The starting design is an 85-residue minibinder directed at a bacterial CPXCG motif-containing cysteine-rich protein. It lays its first and third helices against the target's strands and neighboring loops.

Target sequence: MKKHTQTDDFIKWSCLYCMEQNETWVDLTFEAQLDIIEECFICSRPNRVIIKKLKDNKIHVQSKFIDEL

Starting design: QNELSPKQIQAIYQAGKEALKAKKPEVLELAKEGKKEEAIEIIETFISEFREKIEELVPGAEGAAAKIAAIIAALYRLFRRLLRS

Predicted structure:
């Protein structure tokens, strides 16, 4: 069962600094993308997490440095 | 039926993460001392208490039980990663 049709779910992302996997529970009712700042639970450094809805209802997640456009 | 909204679930999980974050110094100190079993006990006690609080807020709805279990599992996964660091 694919999760991309759910209204909320855990989104897994990797910290750019310590490489540890993190999880964030996200309201998936956004129209195109979310651009949020999340603190890595392990090393405490902030990451920018970009969550996009793709055409086939798939979710794409990308970590960026907080000063990246 | 009693169902948690996505925003409520997000808030509950975030609260759990912040509370678990407050335990990080103690857990990490015990792990450094080779006392992983004591660190696990602290987290399992925290998890049990946190689950109890959530269940008081969600009176008996089976749909919410699955979301609560998912939140608890995720907090435990974060704890396991913390011990590996």

Helix 1 runs from the target's Asp27, past Trp25, to the loop carrying Phe41 and Ile42. Helix 3 lies alongside, touching the target's Phe10 as well as Trp25 and Phe41. Lysines and arginines on both helices pair with acidic target residues. All structures and binding outcomes here come from prediction, and none has been measured.

## Variant 1: Ala74Met

The binder's Ala74, in helix 3, rests on the target's Phe10. Does Ala74Met strengthen or weaken the predicted complex?

It weakens it. Methionine touches Phe10 and Glu23, and the binder's Ala70 reaches Phe10, but helix 1 loses contacts with the target's Asp8, Glu23 and Trp25. The long side chain may nudge that helix out of place.

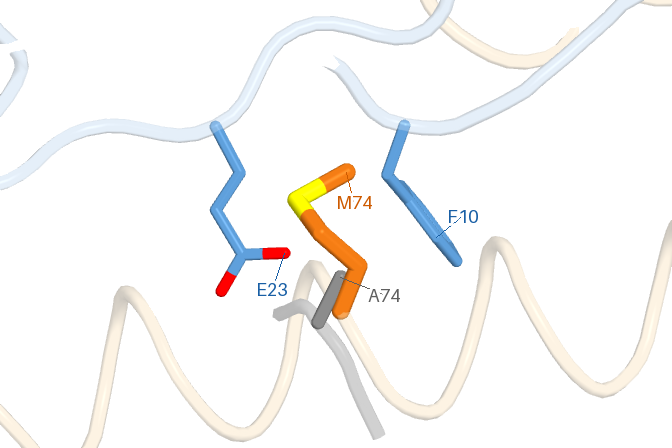
Ala74Met beside the target's Phe10 and Glu23, with the old side chain in gray, the new one in orange and target residues in blue. Each close-up shows one of several predicted models, with close polar atoms joined by dashes; some don't hold up in repeat predictions, and the text doesn't count them.

## Variant 2: Tyr13Asn

Tyr13, in the binder's helix 1, lies against the target's Phe10, Glu23, Thr24 and Trp25 and hydrogen-bonds to the Glu23 backbone. Does Tyr13Asn bind more tightly than the best design so far, still the starting one?

No, predicted binding is weaker. Asparagine touches only Trp25. The binder's Lys17 takes up a hydrogen bond to the Glu23 backbone, but that apparently cannot make up for the ring's broad coverage.

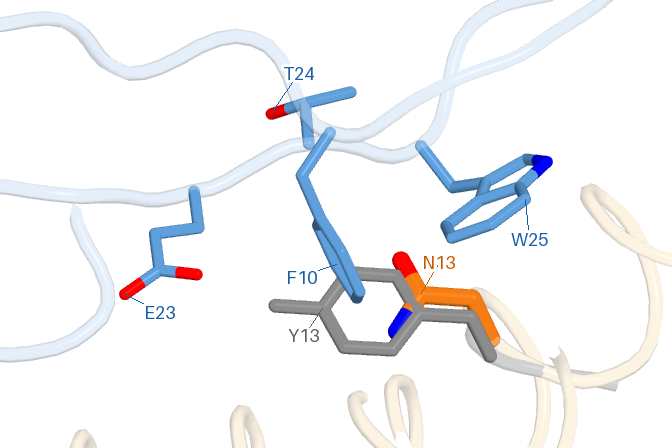
Tyr13Asn with the target's Phe10, Glu23, Thr24 and Trp25.

## Variant 3: Lys17Glu

One turn further along helix 1, Lys17 forms a salt bridge with the target's Glu38. Does Lys17Glu improve affinity?

No, predicted affinity drops sharply, and the binder finds no reliable placement. Reversing the charge probably turns attraction into repulsion on this acidic surface.

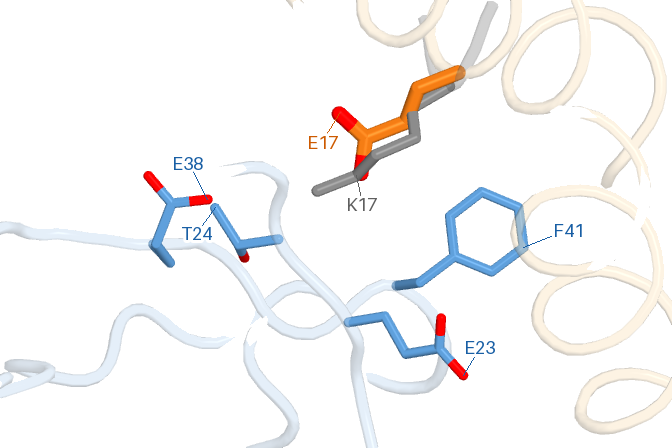
Lys17Glu with the target's Glu23, Thr24, Glu38 and Phe41.

## Variant 4: Tyr13Leu

Tyr13Leu puts a branched hydrocarbon in place of the binder ring that spans the target's Phe10 and Trp25. Does this variant lose or gain affinity?

It loses predicted affinity, and its position on the target becomes uncertain. Hydrophobicity alone seems insufficient, as leucine lacks the ring's reach and flat face.

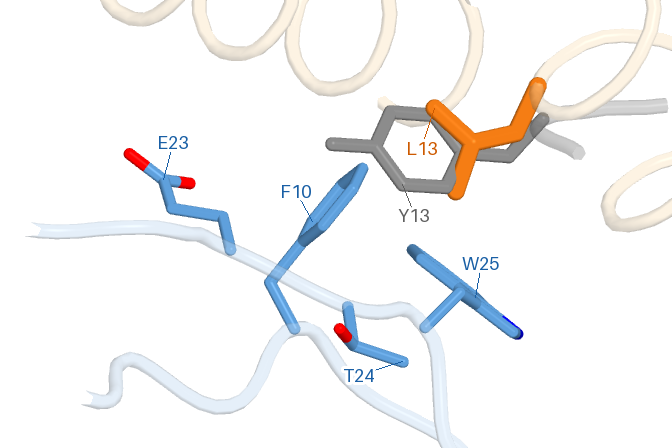
Tyr13Leu with the target's Phe10, Glu23, Thr24 and Trp25.

## Variant 5: Ala74Asn

Ala74Asn places a polar amide where the binder's methyl group meets the target's Phe10. Would it be expected to raise or lower binding?

Lower it, most likely. Asparagine keeps Phe10 and hydrogen-bonds to Glu23, and the binder's Ile71 replaces Ala70 against Trp25. However, the binder's Tyr13 and Arg81 stop packing against Glu23 and Gln21, respectively. The new bond may not repay the disturbed fit and the cost of stripping water from an amide.

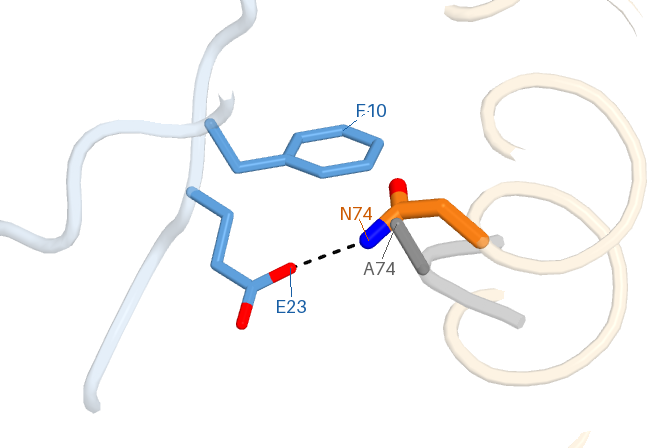
Ala74Asn with the target's Phe10 and Glu23.

## Variant 6: Leu78Trp

Leu78, in the binder's helix 3, sits against the target's Phe41. How would binding shift with Leu78Trp?

It is predicted to weaken greatly, with no convincing complex. The binder's Leu20 and Leu82 also surround Phe41, so there may be no room for tryptophan's double ring.

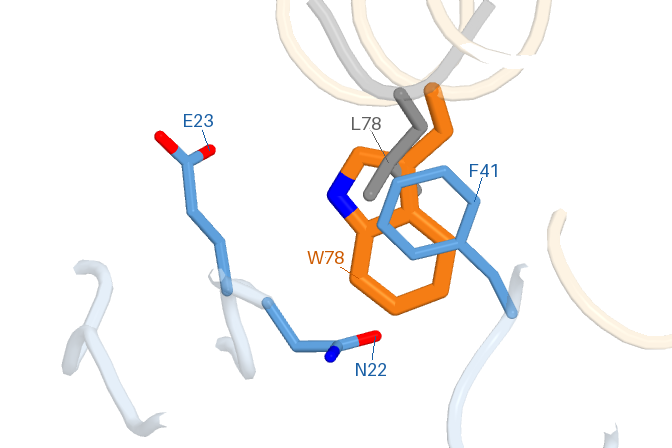
Leu78Trp with the target's Asn22, Glu23 and Phe41.

## Variant 7: Tyr13Arg

Tyr13Arg brings a positive charge to the binder site touching the target's Phe10, Glu23, Thr24 and Trp25. Does it strengthen or weaken the complex?

It weakens the modelled complex and leaves the binding geometry unresolved. Despite the nearby acid, a flexible charged chain seems a poor substitute for a ring between aromatic neighbors.

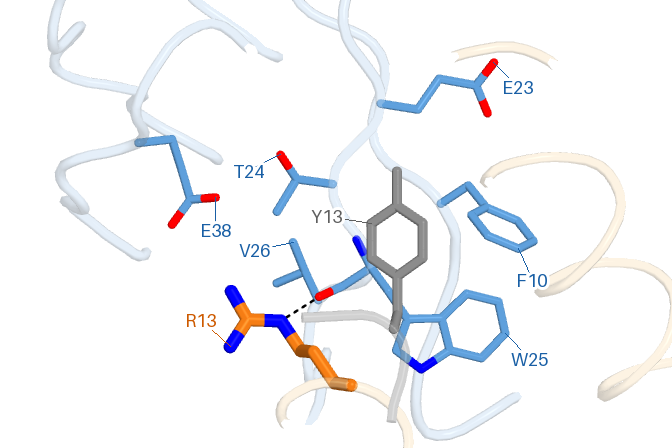
Tyr13Arg with the target's Phe10, Glu23, Thr24, Trp25, Val26 and Glu38.

## Variant 8: Gln14Asn

The binder's Gln14, in helix 1, has no consistent contact with the target. Does the shorter Gln14Asn bind more tightly than the best design so far?

Yes, it is predicted to bind more tightly. Asparagine makes no lasting contact either, so the contacts do not explain the gain. Asn14 is carried forward in the new best design.

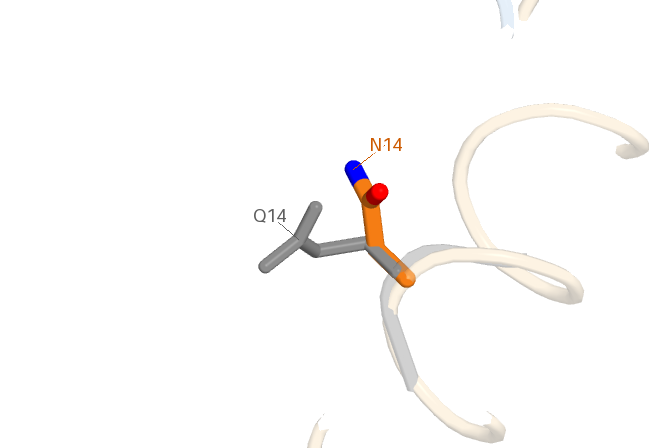
Gln14Asn, with no target residue near enough to be drawn.

## Variant 9: Gln10Tyr, Lys17Arg and Arg77Lys

In the best design so far, Gln10 hydrogen-bonds to the target's Trp25 backbone, while Lys17 pairs with the target's Glu38 and Arg77 with its Glu23. Do Gln10Tyr, Lys17Arg and Arg77Lys together improve affinity?

No, predicted affinity falls steeply, and no dependable arrangement emerges. Tyrosine could crowd Trp25, and the swaps alter the reach of the charges, but no single change can be blamed.

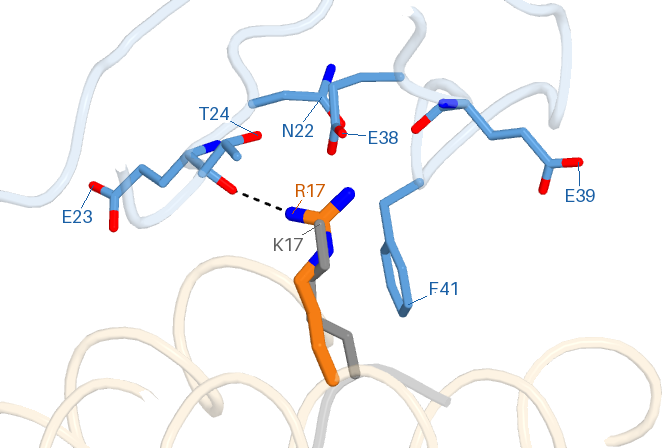
Lys17Arg with the target's Asn22, Glu23, Thr24, Glu38, Glu39 and Phe41.

## Variant 10: Tyr13Phe

Tyr13Phe keeps the binder's ring and removes the hydroxyl that bonds to the target's Glu23 backbone. Does it lose or gain affinity against the best design so far?

It loses predicted affinity. Phenylalanine touches the same target residues, and the binder's Arg81 gains a salt bridge with Glu20, but the hydrogen bond is gone. That bond probably matters in this setting.

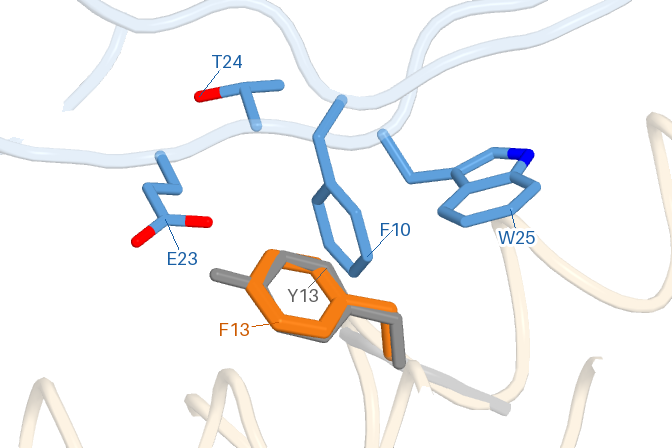
Tyr13Phe with the target's Phe10, Glu23, Thr24 and Trp25.

## Variant 11: Ala74Asn with Asn14 present

The binder's Ala74 still rests on the target's Phe10. Would Ala74Asn be expected to raise or lower binding now that the design carries Asn14?

Lower it, and by a wide margin, with no well-defined complex. This supports the inference that an amide is ill suited to the space beside Phe10.

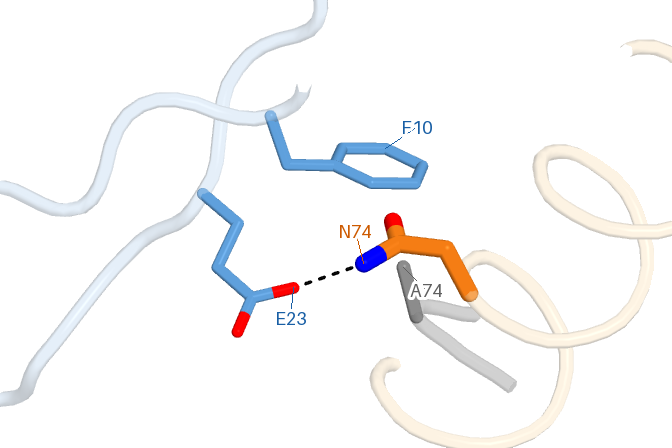
Ala74Asn with the target's Phe10 and Glu23.

## Variant 12: Lys17Leu

Lys17Leu exchanges the binder's partner for the target's Glu38 for an uncharged, branched side chain. How would binding shift?

It is predicted to weaken. Leucine reaches the target's Phe41, the binder's Arg81 pairs with Glu20, and its Glu18 no longer sits near the like-charged Glu39. These apparent benefits seem not to cover the lost salt bridge.

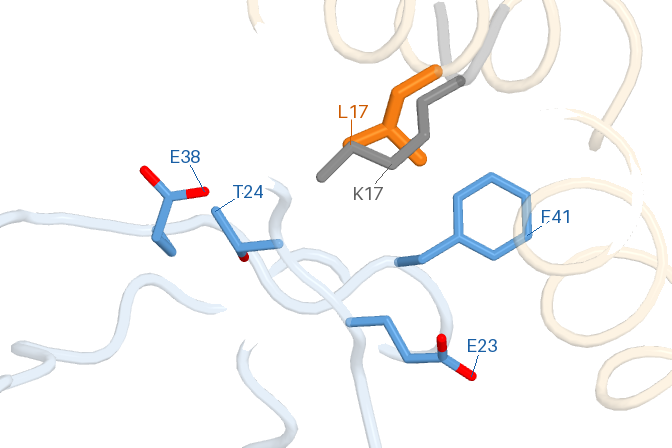
Lys17Leu with the target's Glu23, Thr24, Glu38 and Phe41.

## Variant 13: Pro6Lys, Tyr13Phe and Ala74Val

The binder's Pro6, early in helix 1, touches the target's Asp8 and Asp27. Its Tyr13 bonds to the Glu23 backbone, and both Tyr13 and Ala74 contact Phe10. Do Pro6Lys, Tyr13Phe and Ala74Val together strengthen or weaken the complex?

They strengthen the predicted complex, and all three are carried forward. Lys6 forms a salt bridge with Asp27, hydrogen-bonds to the Thr7 backbone and lies along Trp25. Phe13 covers Phe10, Thr24 and Trp25 but lets go of Glu23, while Val74 touches Phe10 and Glu23.

Elsewhere on the binder, Ala70 and Ile71 close in on Phe10 and Lys21 meets Phe41, though Gln10 loses its hydrogen bond and Lys67 leaves Trp25. The new anchor and fuller packing plausibly outweigh these losses, but this variant cannot apportion the credit.

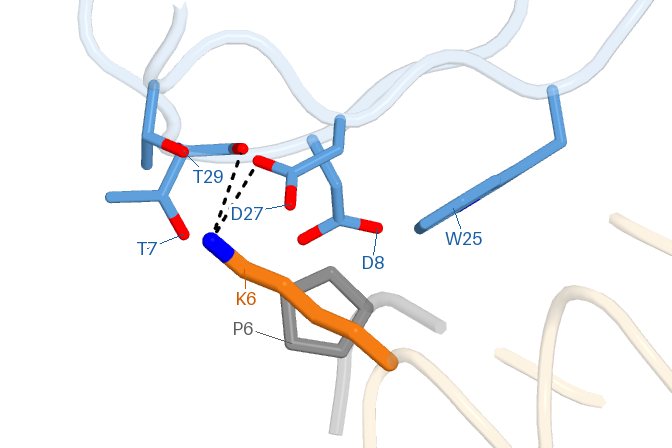
Pro6Lys with the target's Thr7, Asp8, Trp25, Asp27 and Thr29.

## Variant 14: Lys6Pro

The binder's Lys6 engages the target's Thr7, Trp25 and Asp27. Does Lys6Pro, which restores the original residue while keeping Phe13 and Val74, bind more tightly than the best design so far?

No, predicted binding is much weaker. Proline touches only Asp8 and supplies neither the salt bridge nor the hydrogen bond. This isolates Lys6 as important in this design, probably because it secures the start of helix 1.

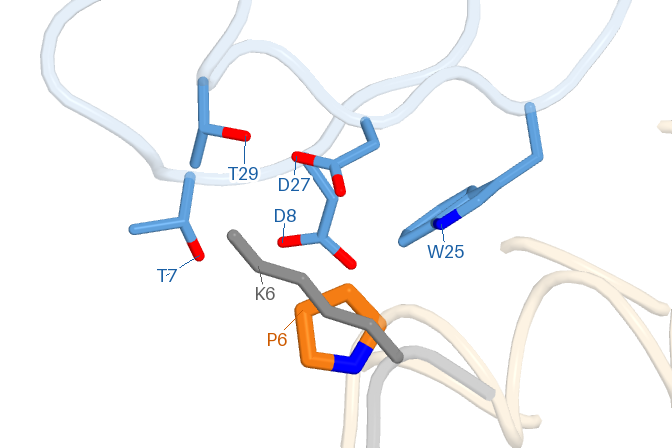
Lys6Pro with the target's Thr7, Asp8, Trp25, Asp27 and Thr29.

## Variant 15: Lys24Arg, Leu78Phe and Leu82Glu

The binder's Lys24, Leu78 and Leu82 all touch the target's Phe41. Lys24 also hydrogen-bonds to the Phe41 backbone and Ser44, Leu78 meets Asn22, and Leu82 meets Ile42. Do Lys24Arg, Leu78Phe and Leu82Glu improve affinity?

No, predicted affinity drops heavily, with no trustworthy placement. Added bulk and a charge against this hydrophobic loop are plausible causes, though their effects cannot be separated.

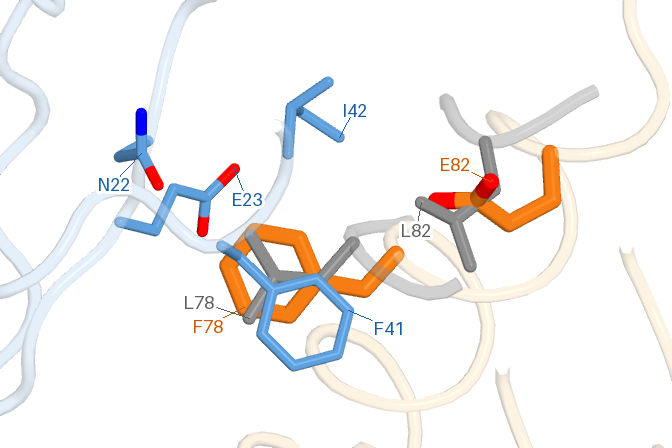
Leu78Phe and Leu82Glu with the target's Asn22, Glu23, Phe41 and Ile42.

## Variant 16: Lys17Met

Lys17 still pairs with the target's Glu38 in the best design so far. Does Lys17Met lose or gain affinity?

It gains predicted affinity, and Met17 is carried forward. Methionine gives up the salt bridge and settles against the target's Phe41. Leucine made the same trade and fared worse, so methionine's longer, unbranched chain may fit better. The two were tried in different backgrounds, however, which could also account for the difference.

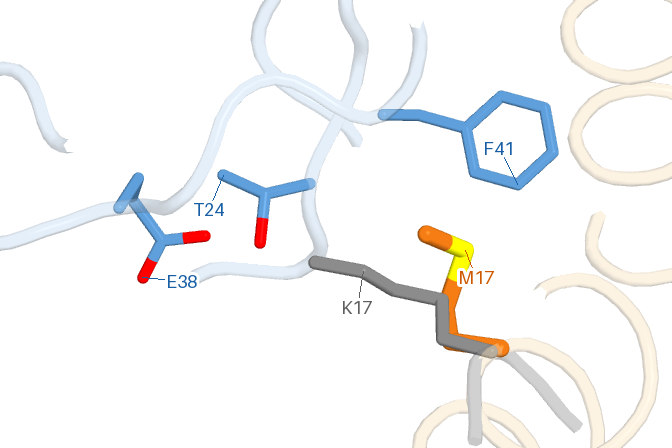
Lys17Met with the target's Thr24, Glu38 and Phe41.

## Variant 17: Ala31Val

Ala31, late in the binder's helix 1, makes no regular contact with the target. Would Ala31Val be expected to raise or lower binding?

Neither; predicted binding is about the same. Valine also stays clear of the target, and the best design so far keeps alanine.

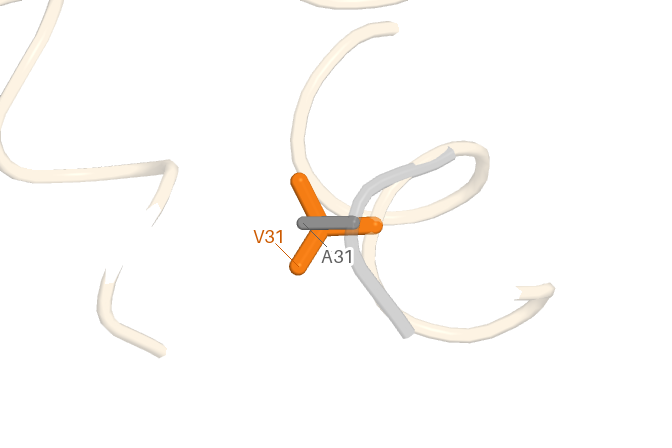
Ala31Val, with no target residue near enough to be drawn.

## Variant 18: Lys6Tyr, Leu20Met and Ile71Leu

The binder's Lys6 holds the target's Thr7, Trp25 and Asp27, its Leu20 touches Phe41, and its Ile71 touches Phe10. How would binding shift with Lys6Tyr, Leu20Met and Ile71Leu?

It is predicted to weaken. Tyr6 lies against Asp8, Trp25, Val26 and Asp27 and makes a backbone hydrogen bond to Trp25, but lacks lysine's salt bridge and Thr7 bond. Met20 and Leu71 keep their partners, while the binder's Gln10 and Phe13 leave Trp25 and its Leu78 leaves Phe41. Losing Lys6 is a plausible cause, though the other changes may contribute.

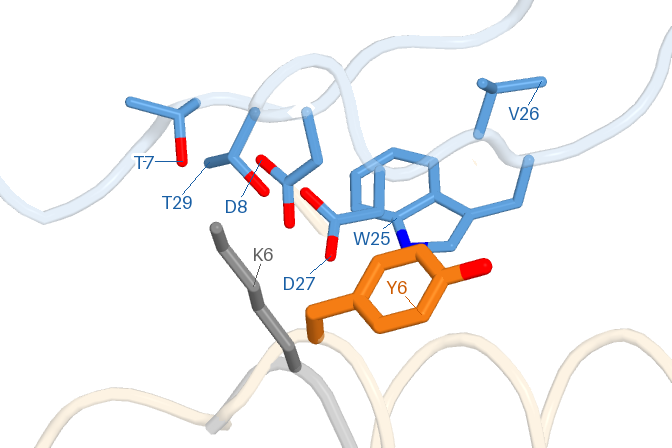
Lys6Tyr with the target's Thr7, Asp8, Trp25, Val26, Asp27 and Thr29.

## What the predictions favor

The best design overall is variant 16, which carries Pro6Lys, Tyr13Phe, Gln14Asn, Lys17Met and Ala74Val. It is predicted to bind far better than the start, with a confidently modelled interface.

Final design: QNELSKKQIQAIFNAGMEALKAKKPEVLELAKEGKKEEAIEIIETFISEFREKIEELVPGAEGAAAKIAAIIAVLYRLFRRLLRS

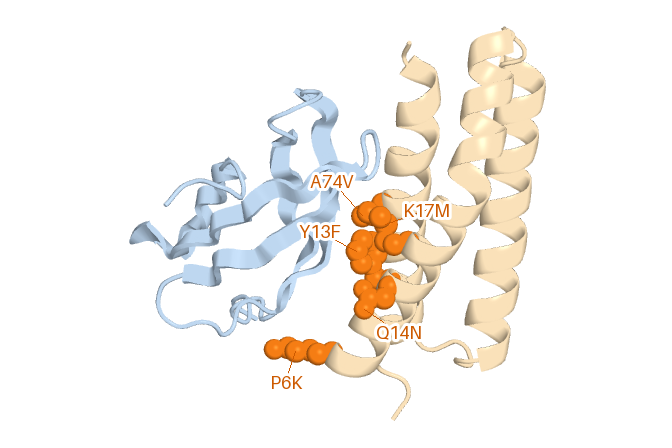
The final complex, with the target in pale blue, the binder in pale orange and the side chains that differ from the start as orange spheres.

The predictions favor close hydrophobic packing around the target's Phe10, Trp25 and Phe41. Binder position 13 wants an aromatic ring spanning the first two: tyrosine beats phenylalanine as a single change, though phenylalanine serves alongside Lys6 and Val74. Position 74 suits a small nonpolar residue, alanine or, in that combination, valine. Phe41 is enclosed by Met17, Leu20, Leu78, Phe79 and Leu82, with Lys24 bonding to its loop. Asn14 is also favored, for reasons the contacts leave open.

Positive side chains suit the acidic surroundings. Lys6, facing the target's Asp27, has the clearest support. The binder's Lys21, Lys67 and Arg77 pair with Glu39, Asp8 and Glu23, respectively, and Arg81 and Arg84 with Glu20, though none was changed alone.

The predictions argue against a nonaromatic residue at binder position 13, glutamate or leucine at 17, methionine or asparagine at 74, tryptophan at 78, and a return to proline at 6.